# Designing a minibinder for the hydrolase Sgpp

The target is haloacid dehalogenase-like hydrolase domain-containing protein Sgpp, from flowering plants: MKTLSMGSKSSSLGRIIAPVEAVLFDVDGTLCDSDPLHFYAFQEMLQEIGFNGGIPIDEEFYIKNIAGKNNADITQKLFPNDVERGANSIDEKEAMFRRFVIEQLKPVSGLCKVKKWVEDHGLKCAAVTNSSRINAELMISMLGLMDFFETIIIGDECEHPKPHP

The starting binder has 90 residues: MRRRRRRVLFLNPKNPNSPSLTLEELEEYAEERYEAYSSAIEKFLELSDEGDEAYEQAKSSKGLDGDDEEVLDFFSDHQYFIFDDDDDDD

Predicted complex (target, then binder):
Amino acid sequence: MKTLSMGSKSSSLGRIIAPVEAVLFDVDGTLCDSDPLHFYAFQEMLQEIGFNGGIPIDEEFYIKNIAGKNNADITQKLFPNDVERGANSIDEKEAMFRRFVIEQLKPVSGLCKVKKWVEDHGLKCAAVTNSSRINAELMISMLGLMDFFETIIIGDECEHPKPHP
Amino acid sequence: MRRRRRRVLFLNPKNPNSPSLTLEELEEYAEERYEAYSSAIEKFLELSDEGDEAYEQAKSSKGLDGDDEEVLDFFSDHQYFIFDDDDDDD
């Protein structure tokens, strides 16, 4: 079993994380503040199709029912009796999300300094995400980080084990 | 099979799926994420090793010794996990 160390609020953080040889970055919430854009895309799409009587979903609903779930689980939960409508709605949400990414995506504060720190120390790095490859590459490209990562690891492309929903 | 195991820093959002998780839940989440990606991570590390003698020298001579507050704040504000394979094989 691997040794796991977790850090928070520490003035000696540098002693804890050195010497590491590689850094793995999640994408959503780690490189960029993309969760609001995912939420806005679902909120707008669901309202447009009349979900919840046309009343926009709030963040609490999104976190409980949508965030962190794959599209199949989302459509089964939100559209249990209309699989085709569920699938079409996800396609509409994904297109809307990508438009929001192009228009509004912002890096997490401090990312430029961390990137420089990784590069100055000669560390290998990769992106790791449960996002689709299309979305991940768009986000990483919009952040100017395509050359920073040696590879992009997509959860759905990994053989096993998959995280349990 | 004999291969090197490496110390790897995995940076995650501070609260990946829930606004509040216990320390035990965060550790379980981090372990599940690492195992889910472990095959791809190992492949990434193996491929990079063949061409990077400069990297080997740099990692042995460098550490986080700066006083850059923004880097320290970034790591303090995120969930980070260090996976070290040396202790778990026994």

At the site, the binder's first strand pairs with target residues E21 to D26, and its second strand with the target's N-terminus. Its first helix covers a largely hydrophobic surface around target L24, V128 and I153, while its third helix meets target V114 and W117.

All structures and binding effects here come from computation, not experiment. Each candidate is built on the current lead, the best design so far.

## A30R, S48P and Q79K

Binder loop residue S48 touches target K124 and hydrogen-bonds to E150. Binder Q79 grazes target M6, and A30 has no steady partner. What does replacing them do?

The candidate is predicted to bind more weakly. It cannot be placed reliably, so the cause is uncertain, though proline lacks serine's hydrogen-bonding hydroxyl.

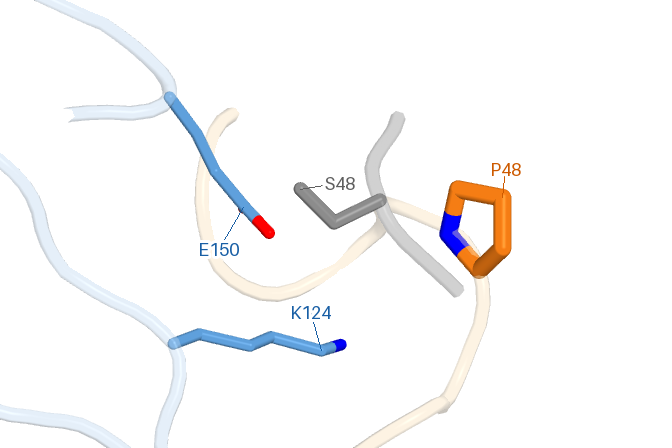
S48P, with the old side chain in gray, the new one in orange, and target K124 and E150 in blue. Dashes in these pictures mark polar contacts in a single prediction; the text goes by what most predictions agree on, which may be fewer bonds.

## A36Q, K62L and L72K

Binder A36 skims target C158, K62 hydrogen-bonds to the backbone of target D120, and L72 rests against target L13. How do these replacements fare?

They are expected to reduce affinity. No dependable complex emerges, but putting a charge at the hydrophobic position 72 may contribute.

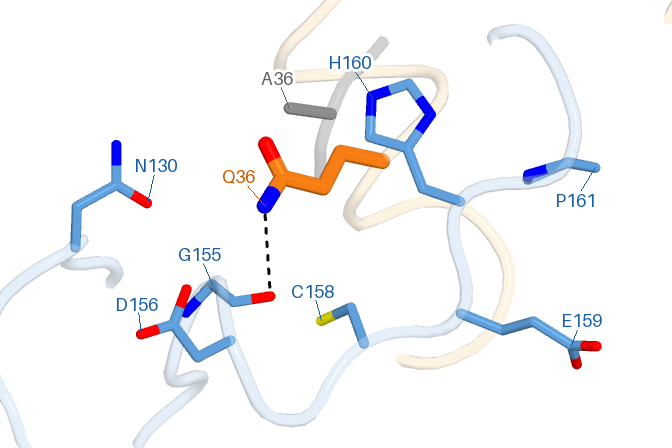
A36Q near target N130, C158, H160 and P161.

## S48E, H78S and D84Y

Binder S48 meets target K124 and E150, H78 touches target T30, and D84 pairs its backbone with target T3. What follows from changing all three?

The set is predicted to diminish binding. Its placement is unresolved, so repulsion between binder E48 and target E150 is only a possibility.

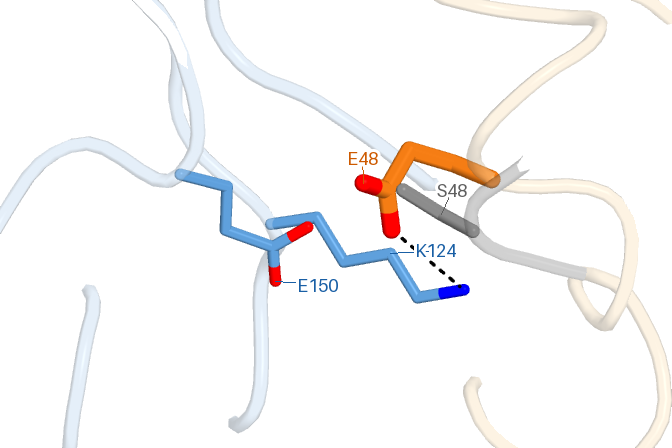
S48E beside target K124 and E150.

## L9I and Q57K

In the binder's first strand, L9 touches target I17 and V23, while Q57 in the second helix has no lasting contact. Do isoleucine and lysine matter here?

This candidate is predicted to bind more tightly and becomes the current lead. Binder I9 keeps the strand pairing and touches target V20 and V23, and K57 brushes target G122. Isoleucine's preference for strands may help, but neither replacement is tested alone.

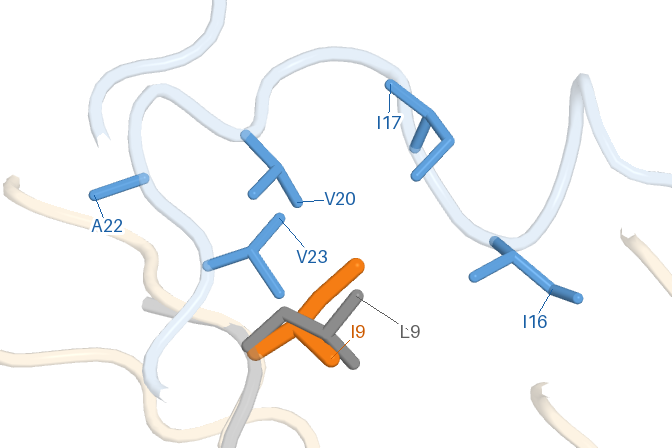
L9I among target I17, V20 and V23.

## H78Q, F81Y and D86M

Binder H78 touches target T30 and hydrogen-bonds to the G29 backbone. Binder F81 lies against target M6, and D86 grazes target M1. What happens on replacing them?

Weaker binding is predicted. Binder Q78 hydrogen-bonds to target T30, but Y81 leaves target M6 and M86 finds no steady partner. The lost hydrophobic contact may be the cost.

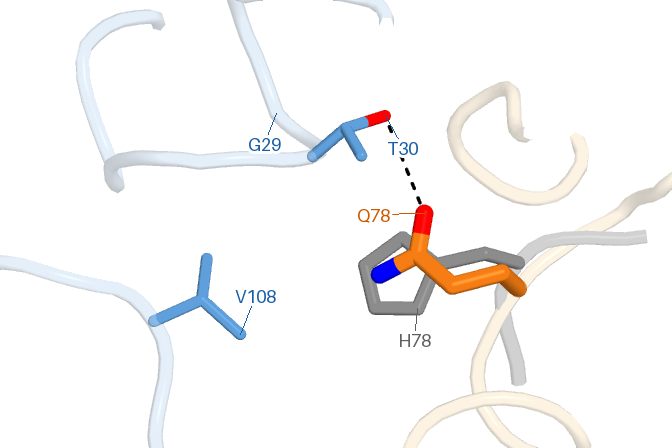
H78Q beside target G29, T30 and V108.

## R6L, F74L and F81M

Binder R6 forms a salt bridge with target E21, third-helix F74 nestles among target V108, G110, L111 and V114, and F81 touches target M6. How do nonaromatic, hydrophobic side chains compare?

They are expected to reduce affinity greatly. There is no trustworthy structure, but losing a salt bridge and both rings plausibly contributes.

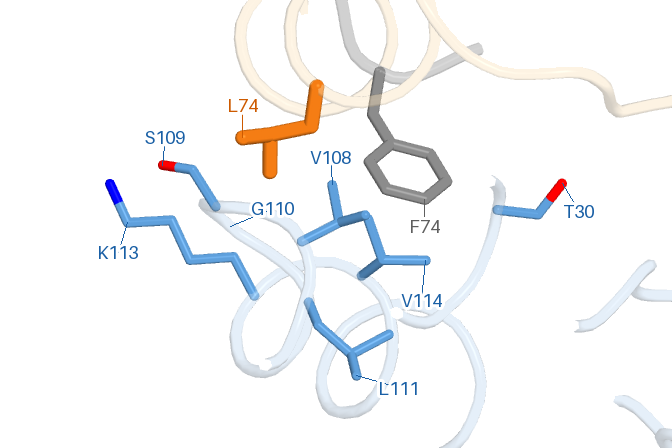
F74L among target V108, L111 and V114.

## R33K, S48F and F74D

Binder R33 pairs with the charge of target D26, S48 touches target K124, and F74 occupies the patch around target L111. What does this combination do?

It is predicted to bind far more weakly, with no reliable placement. Charged aspartate in a hydrophobic patch is a likely suspect, although the effects are not separated.

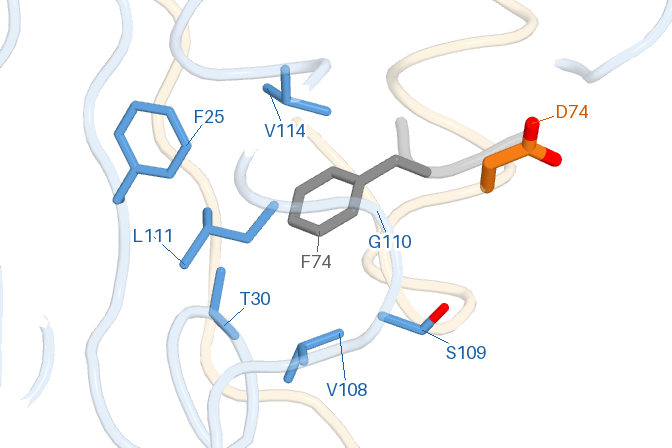
F74D, laid onto the earlier design's pose, with target V108, L111 and V114.

## A40G and S48F

In the binder's first helix, A40 touches target I153, and in the following loop S48 touches target K124. What if one shrinks and the other grows?

The pair is predicted to boost binding and is carried forward. Binder G40 only skims target I153, F48 lies against target K124, and S39 gains a hydrogen bond to target E159. The ring may suit lysine's long hydrocarbon stem. Evidently S48F does not doom a candidate by itself.

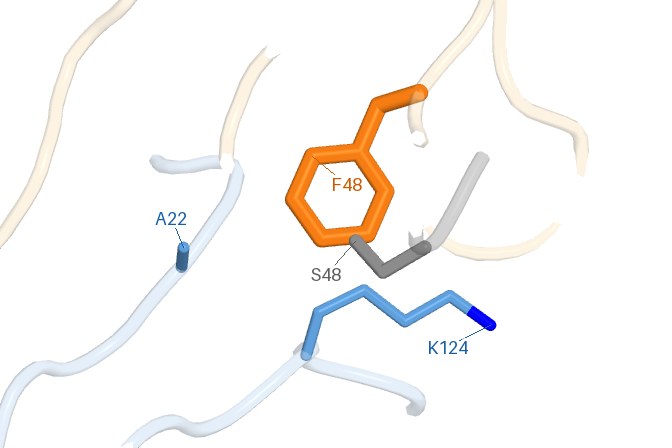
S48F near target A22 and K124, with the old binder laid onto the new pose.

## A54S and L64M

Binder A54 grazes target G122, and loop residue L64 touches target G14. What comes of these conservative replacements?

Predicted binding is about the same, so the current lead stays. Neither new residue holds a steady contact, suggesting that the old contacts contribute little.

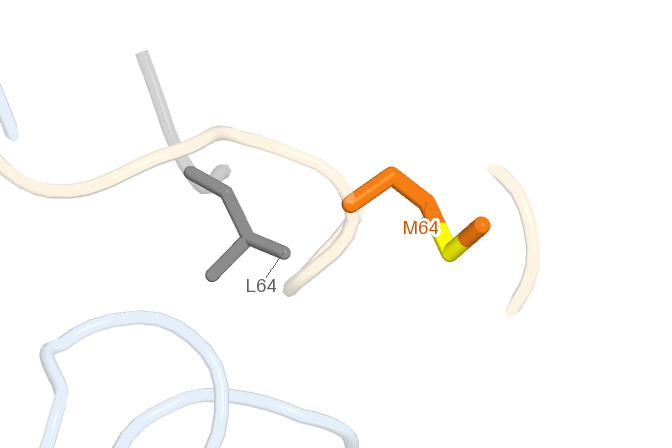
L64M, with the old binder laid onto the new pose and no target residue close enough to draw.

## E50P, S61L and I82E

Binder E50 has no steady partner, S61 brushes target H121, and second-strand I82 pairs its backbone with target S5. How does this candidate fare?

It is predicted to bind much more weakly. Its arrangement is uncertain, though glutamate may support the strand less well than isoleucine.

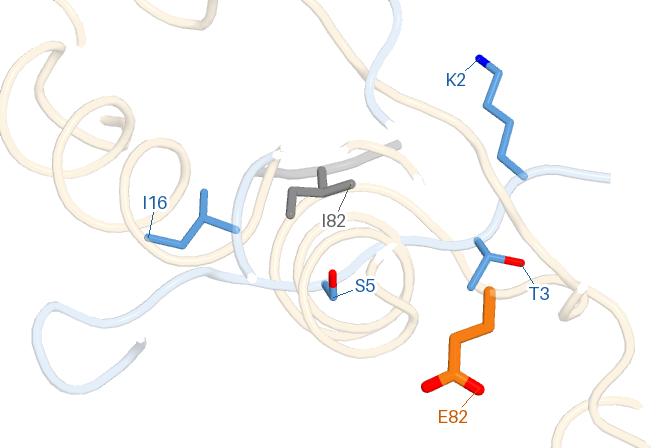
I82E, laid onto the earlier design's pose, near target T3, S5 and I16.

## I9L, L64F and G66L

Binder I9 touches target I17, V20 and V23. In the loop before the binder's third helix, L64 touches target G14 and G66 has no stable contact. What if leucine returns and both loop residues grow?

These replacements are expected to enhance affinity, and all enter the current lead. Binder F64 settles among target P19, V20, W117, H121 and L123, and L66 against target R15, I17 and W117. Both add backbone hydrogen bonds, while binder L9 retains the strand pairing. Covering this largely hydrophobic surface probably explains the gain, though no replacement is isolated.

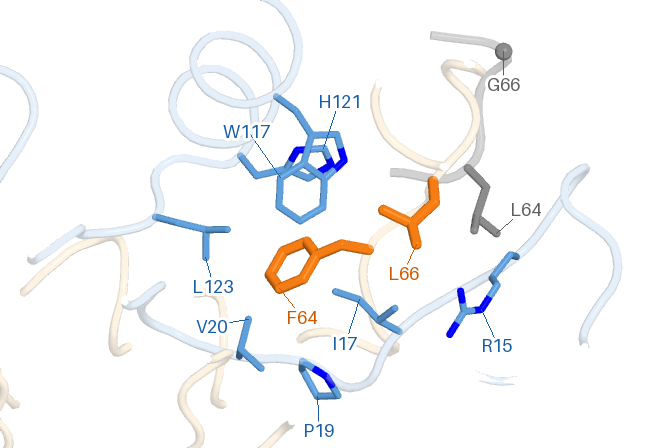
L64F and G66L with target I17, W117 and H121, the old binder laid onto the new pose.

## Y55F, D65E and L66P

Binder Y55 touches target E21, while the backbones of D65 and L66 hydrogen-bond to target W117 and R15, respectively. What does replacing them bring?

Expected affinity is essentially unchanged, and the current lead stands. Proline cannot donate a backbone hydrogen bond, and the link to target R15 disappears. However, binder P66 touches target L13 and W117, and F55 reaches target P19 and V20, which may compensate.

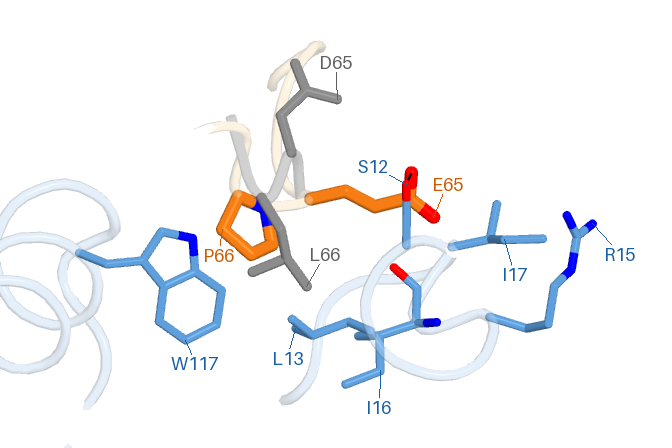
L66P and D65E near target L13, R15 and W117.

## E31D, R33Q and Y37W

Along the binder's first helix, E31 touches target K2, R33 bridges to target D26, and Y37 covers target V128 and I153 while hydrogen-bonding to N130. How does this face respond?

Predicted binding stays level, so nothing is kept. Binder D31 only grazes target M1 and the salt bridge goes, but W37 preserves most of tyrosine's contacts. Either aromatic residue seems to fit.

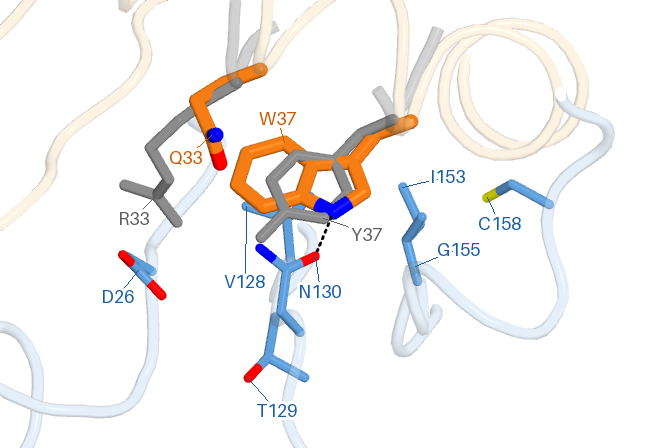
Y37W and R33Q with target D26, V128, N130 and I153.

## R6F, S38A and E70N

Binder R6 forms its salt bridge with target E21, S38 lacks a steady contact, and E70 leans on target K113. What does removing these charges and a hydroxyl do?

Little change in affinity is predicted, and the current lead remains. Binder F6 still touches target E21, A38 stays unengaged, and N70 skims target K113. The salt bridge appears dispensable in this combination.

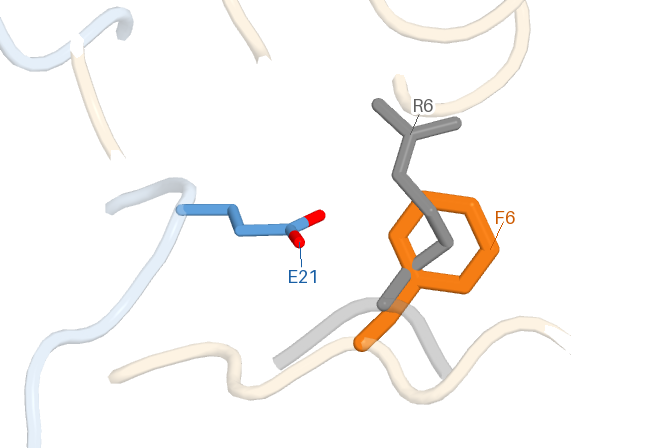
R6F beside target E21.

## D52W and I82S

Binder D52 grazes target K124, and the I82 side chain now rests against target S5 and V20. What happens with tryptophan and serine?

They are predicted to diminish binding sharply. Binder W52 merely brushes target E21, while S82 keeps the backbone pairing but loses the packing. Together with the I82E candidate, this suggests that position 82 needs a hydrophobic side chain.

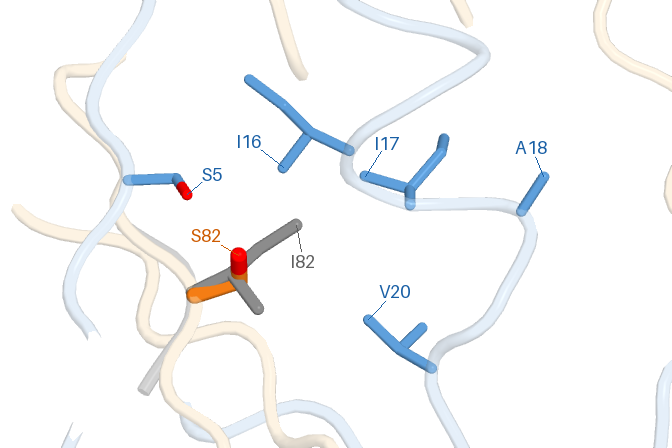
I82S near target S5, I16 and V20.

## R7F, F64Y and F74P

Binder R7 and F64 pair their backbones with target E21 and I17, respectively, and F74 sits against target V108 and L111. How do these replacements compare?

The candidate is predicted to bind more weakly. Both pairings vanish, although binder Y64 keeps most of its packing, and P74 loses target V108 and L111. Proline may also distort the binder's third helix.

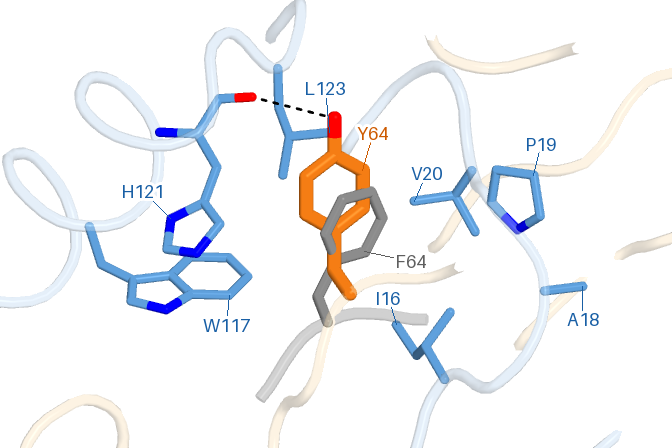
F64Y among target V20, W117, H121 and L123.

## A36Q, E50P and H78Q

Binder A36 skims target C158 and H160, E50 has no steady partner, and H78 touches target T30. What do these replacements do together?

They are expected to enhance affinity and are kept. Binder Q36 hydrogen-bonds to target N130 and Q78 to target T30, while P50 grazes target E21. The new hydrogen bonds plausibly help. Each replacement also appears in an earlier rejected candidate, so a group's result need not apply to each member.

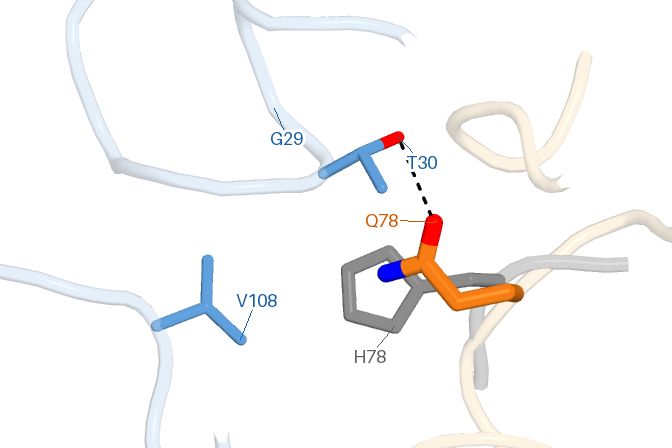
H78Q with target G29, T30 and V108.

## The resulting design

The best design carries A36Q, A40G, S48F, E50P, Q57K, L64F, G66L and H78Q. Its interface is modelled with confidence, and it is predicted to bind far more tightly than the starting binder.

Its sequence is: MRRRRRRVLFLNPKNPNSPSLTLEELEEYAEERYEQYSSGIEKFLELFDPGDEAYEKAKSSKGFDLDDEEVLDFFSDQQYFIFDDDDDDD

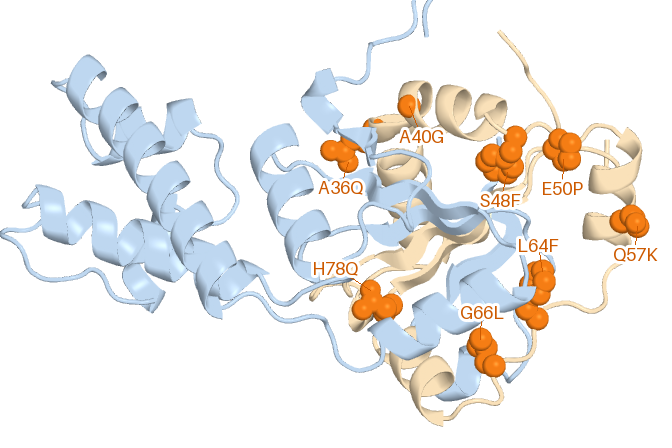
The whole final complex, with the target in pale blue, the binder in pale orange and the changed side chains as orange spheres.

## What this target wants

The predictions favor paired strands supported by hydrophobic side chains. Binder L9 and L11 follow the target strand around V23, and I82 adds packing against target V20. Aromatic residues at binder positions 37, 44 and 74 cover the surfaces around target V128, L24 and L111, respectively, although F44 is never varied. Bulky hydrophobic residues at binder positions 64 and 66 appear to suit the area around target W117.

At the edges, the favored binder has phenylalanine at 48 and hydrogen-bonding glutamines at 36 and 78, while the salt bridges from 6 and 33 seem more negotiable. The predictions argue against polar or charged residues at 82 and against giving up the ring at 74. Because every candidate combines replacements, these preferences remain inferences.